The target was an (S)-ureidoglycine aminohydrolase cupin domain-containing protein from Pseudomonadota.

Target sequence: MNPSTVLRLISTPDTADANASEDYFLAPEKLITGNPKQTLWMHYTDPTRQYVVGLWRSEPGKWRVRYTEEEYCRMLEGVSVITDEAGHAVTVRAGDEFVVPRGFVGTWEVVETSTKRFVIYEKTPG

Starting minibinder: DGWIDEYYIMDGYLFLLKKNEKIKILEFYELDDKGEPVDLAQAVVEFERDENGKVVIKKLYKNGDATPQKLLYLKDILKKQ

Nothing was measured: all structures and effects on binding were computed predictions.

## Design 1: L71I

For L71I, the predicted binding verdict was strongly unfavorable against the starting design, the first template. In the binder's helix, L71 had only grazed target L40 and M42. Isoleucine's β-branched side chain may have suited the helix poorly, but the variant could not be placed reliably on the target.

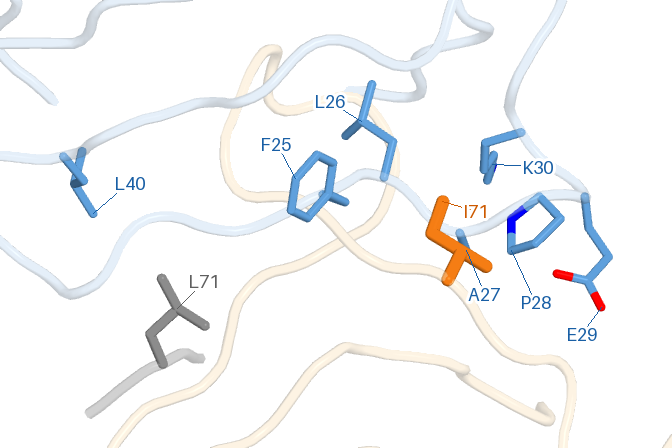
L71I overlaid on the template's pose near target L40, with the old side chain gray, the new orange and target residues blue. These views use one predicted model apiece and draw its polar contacts as dashes; only those that persist from model to model count as bonds in the text.

## Design 2: L40D, T67S

The L40D, T67S variant was predicted to bind about as well as the template, which was retained. Binder loop residue 40 kept touching target E29 but left K30. Serine preserved the hydroxyl at binder position 67 and its hydrogen bond to target E122, suggesting that threonine's methyl was dispensable.

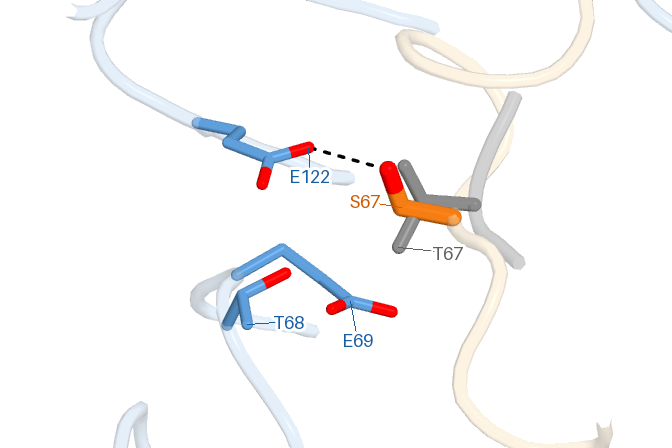
T67S beside target T68, E69 and E122.

## Design 3: E30I, P68L, L72F

With E30I, P68L and L72F, computed affinity appeared far lower than the template's. Binder E30 had formed a salt bridge with target R66, while P68 and L72 had covered a hydrophobic patch around target M42. Lost charge or added bulk could have been responsible, but no dependable pose emerged.

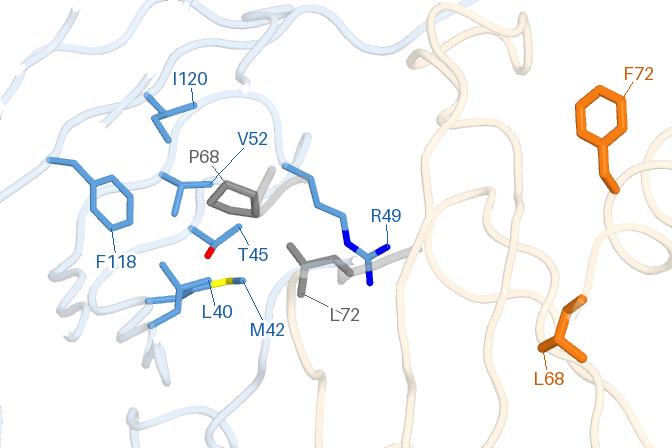
P68L and L72F overlaid on the template's pose near target M42, R49, F118 and I120.

## Design 4: L60I, G64E, T67R

Put simply, L60I, G64E and T67R made the modelled binder stick far less tightly. Binder L60 had lain against target Y24, G64 near W63, and T67 against E69 and E122. Long, charged side chains may have crowded the loop, although the uncertain pose left the cause open.

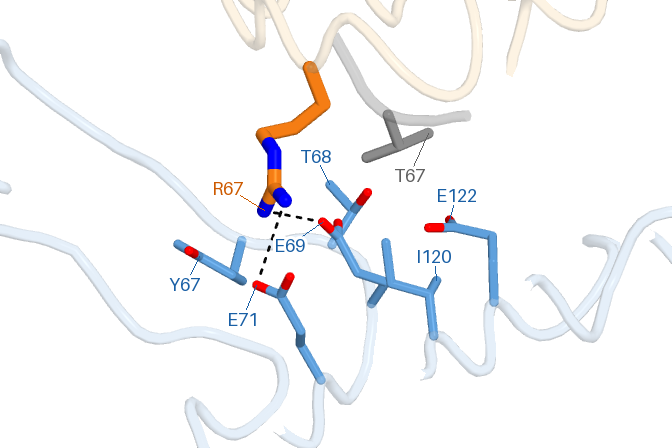
T67R near target E69, E71 and E122.

## Design 5: Y13W, L40D, G64P

With Y13W, L40D and G64P in place, predicted engagement was far better, and this design became the template. Where binder G64 had scarcely reached target L26, K30 and W63, proline nestled against them, and its ring may also have stiffened the loop. Binder W13 largely lost contact with target P125, and D40 sat near the like charge of target E29. Proline thus seemed the likeliest contributor, though it was never tested alone.

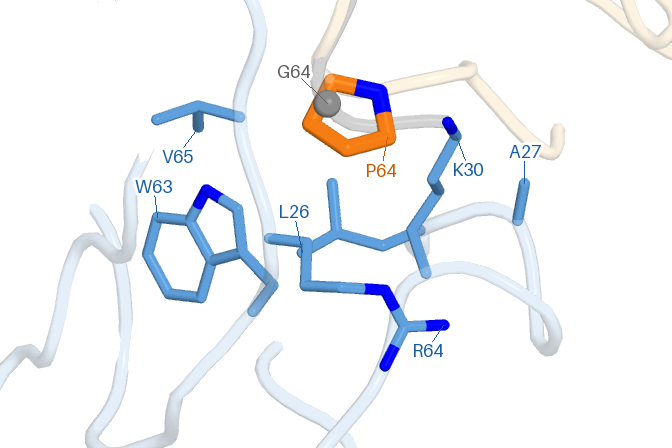
G64P beside target L26, K30 and W63.

## Design 6: I57R

The I57R change was roughly neutral for predicted binding and was dropped. This binder strand position lost its contact with target E22, while neighboring K58 gained a salt bridge to that glutamate, perhaps compensating.

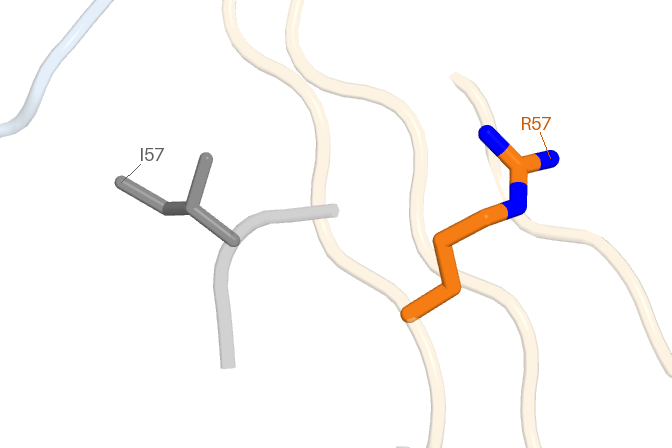
I57R with the old binder overlaid on the new pose and no target residue nearby.

## Design 7: D40R, T67K, L72E

On D40R, T67K and L72E, the computed verdict was strongly unfavorable. The new side chains formed salt bridges with target E29, E122 and R49, respectively, but binder D76 lost its own to R49. Exposed charge pairs often yield little, and may not have repaid the cost of putting a carboxylate against hydrophobic target M42.

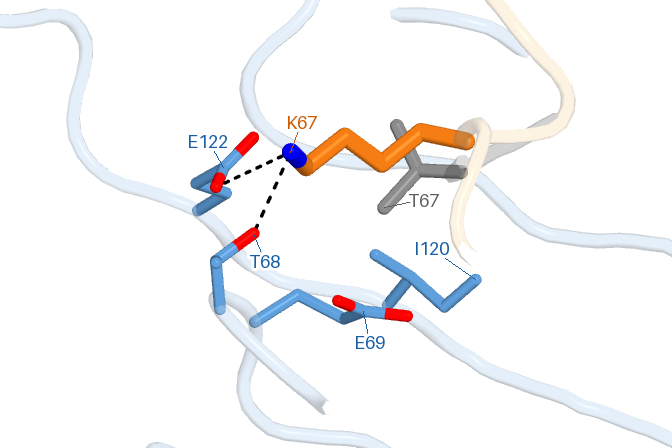
T67K beside target T68, E69 and E122.

## Design 8: D65P, P68D, L72F

The D65P, P68D, L72F variant was predicted to bind far worse. Binder position 65 lost its links to target K30 and R66, position 68 left target L40, M42, F118 and I120, and position 72 also left M42. Aspartate probably suited that hydrophobic patch badly, though any of the edits could have contributed.

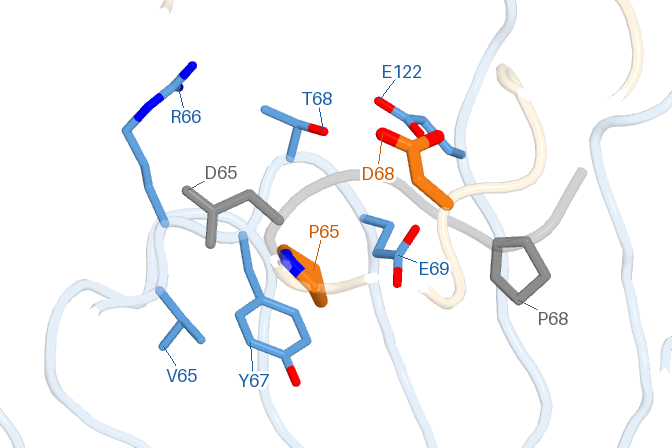
D65P and P68D near target R66, Y67 and E69, with the old binder overlaid on the new pose.

## Design 9: K62W

After K62W, modelled affinity seemed lower than the template's. Tryptophan kept the binder strand's backbone hydrogen bonds to target F25 and A27 and still touched Y24, but lost target L40. The flexible lysine may have fitted this site better than a broad, rigid ring.

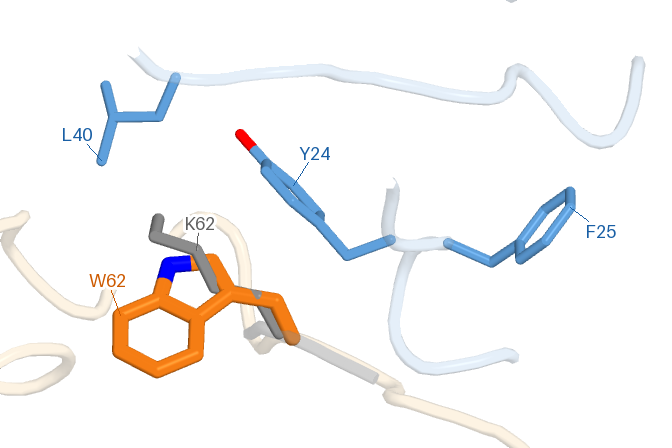
K62W beside target Y24, F25 and L40.

## Design 10: Y73Q

In short, Y73Q left the modelled binder sticking much as before, and was not kept. Tyrosine on the binder's helix had rested against target R49, whereas glutamine hardly reached it, so that contact apparently mattered little.

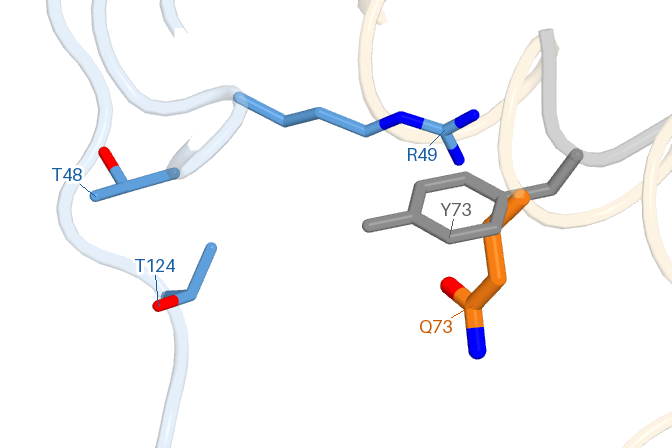
Y73Q near target T48, R49 and T124.

## Design 11: D65N, T67S

With D65N and T67S, the target was predicted to be engaged better, and both edits entered the template. Binder N65 kept the hydrogen bond to the target R66 backbone and added contact with V65, while binder S67 still bonded to target E122. Target K30 lost its salt bridge to position 65 but paired with binder D39 and D40 instead. A neutral amide may therefore have sufficed, although neither edit was isolated.

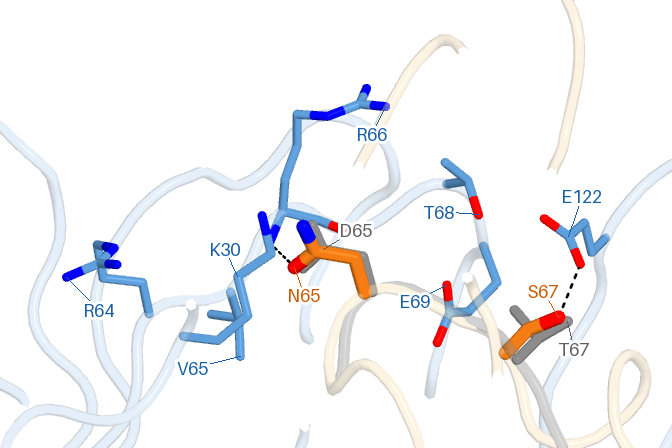
D65N and T67S among target K30, V65, R66 and E122.

## Design 12: L60A, L72F, D76Y

Together, L60A, L72F and D76Y hurt predicted binding severely. Binder A60 maintained the strand pairing, but F72 lost target M42 and Y76 gave up the salt bridge to target R49. A weakened hold by the helix was a plausible explanation.

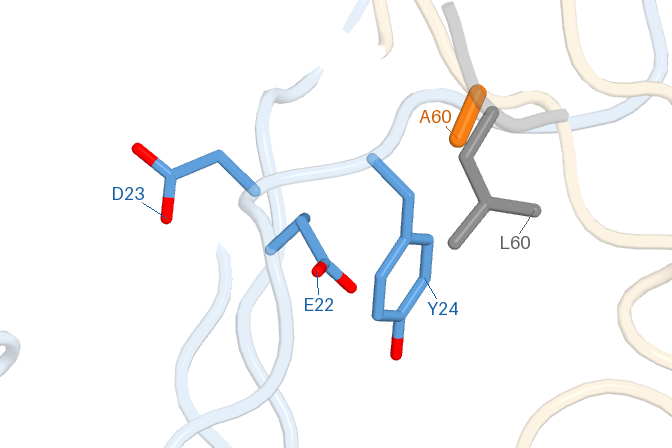
L60A near target E22, D23 and Y24.

## Design 13: I23T

For I23T, the predicted verdict was favorable, and the variant became the template. Neither residue at this binder loop position touched the target steadily. Elsewhere, binder D11 gained contact with target T124, and binder W13 with target E122 and T124. The effect was presumably indirect, by a route the contacts did not reveal.

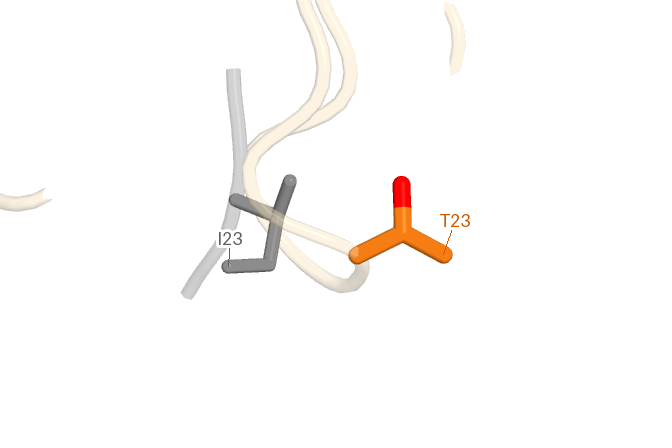
I23T with the old binder overlaid on the new pose and no target residue within range.

## Design 14: L60M

The L60M variant was expected to bind about as well as the template and was set aside. Like leucine, methionine lay against target Y24 and preserved the backbone pairing with target F25.

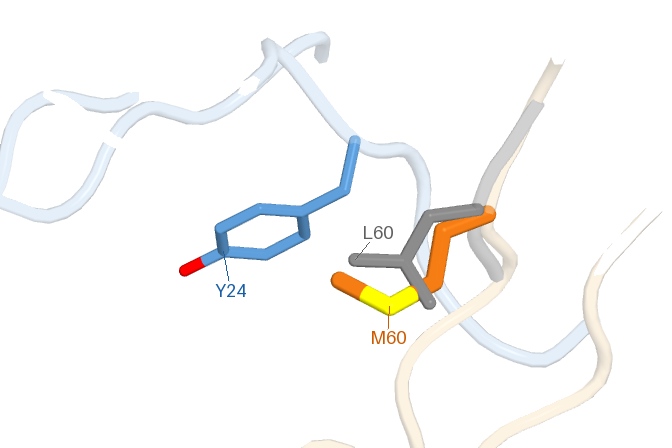
L60M beside target Y24.

## Design 15: D40E, P68A, L71Y

With D40E, P68A and L71Y, computed affinity appeared unchanged, so the template stood. Binder E40 retained the salt bridge to target K30. The smaller A68 lost target L40, M42 and F118, but touched V52 and I120 and made a backbone hydrogen bond to E69. Binder Y71 reached target L40 and hydrogen-bonded to E22, possibly offsetting the lost packing.

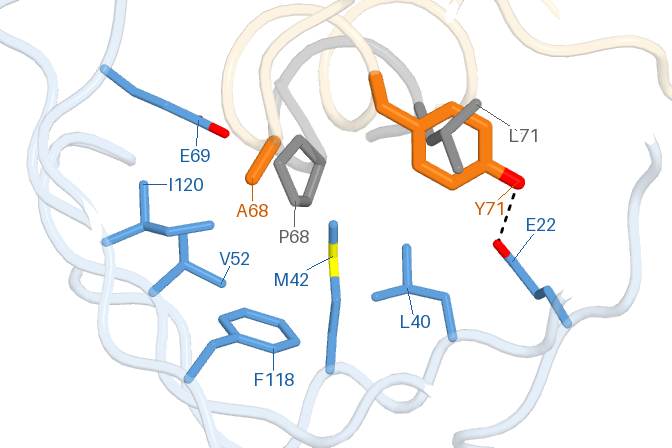
P68A and L71Y among target E22, L40, V52 and I120.

## Design 16: L60V

Simply stated, L60V left the predicted grip about the same and was not adopted. Valine also touched target Y24 and paired with F25, suggesting that the binder's backbone mattered more here than exact side-chain shape.

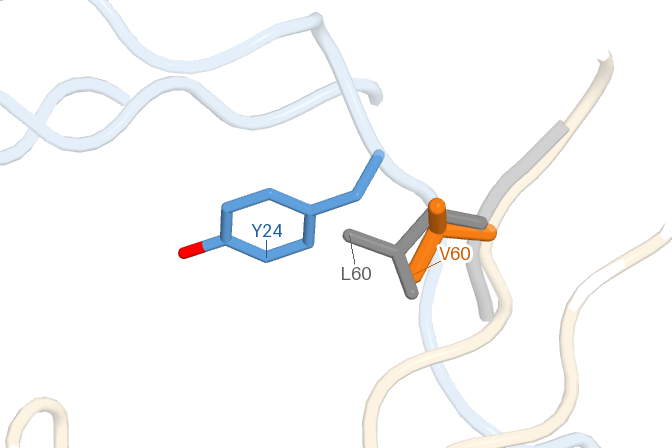
L60V beside target Y24.

## Design 17: G12S

The G12S change was essentially neutral for modelled binding and was not carried forward. Serine brought this binder loop against target P125, but neighboring D11 lost contact with target T124, perhaps an even exchange.

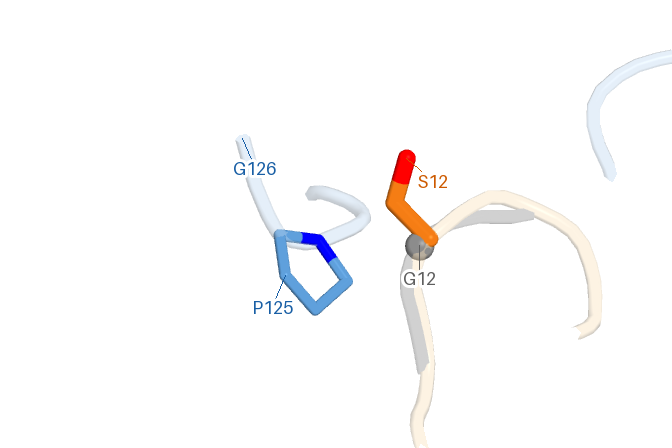
G12S beside target P125 and G126.

## What the predictions favored

Design 13 was the best overall, with far better predicted binding than the start. It carried Y13W, I23T, L40D, G64P, D65N and T67S.

Final sequence: DGWIDEYYIMDGWLFLLKKNEKTKILEFYELDDKGEPVDDAQAVVEFERDENGKVVIKKLYKNPNASPQKLLYLKDILKKQ

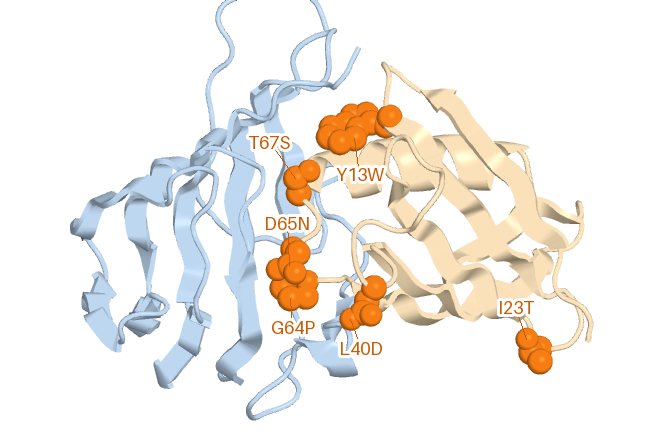
The final complex, with the target pale blue, the binder pale orange and side chains differing from the start as orange spheres.

The predictions favored a binder strand at positions 60–62 paired with the backbone of target F25 and A27. Leucine, methionine or valine served at 60, and lysine was preferred to tryptophan at 62. In the following loop, the favored combination put proline at 64 against target L26, K30 and W63, asparagine at 65 by the target R66 backbone, and a small hydroxyl side chain at 67 by target E122. Acidic binder residues 39 and 40 complemented target K30, and threonine was preferred at binder position 23, away from the interface.

On the binder's helix, the predictions favored a compact nonpolar residue at 68 facing target I120, leucine at 72 against target M42, and aspartate at 76 paired with target R49. They argued against isoleucine at binder position 71. Long basic residues at 67, leucine or aspartate at 68, and phenylalanine or glutamate at 72 also looked worth avoiding, although each was seen only alongside other edits.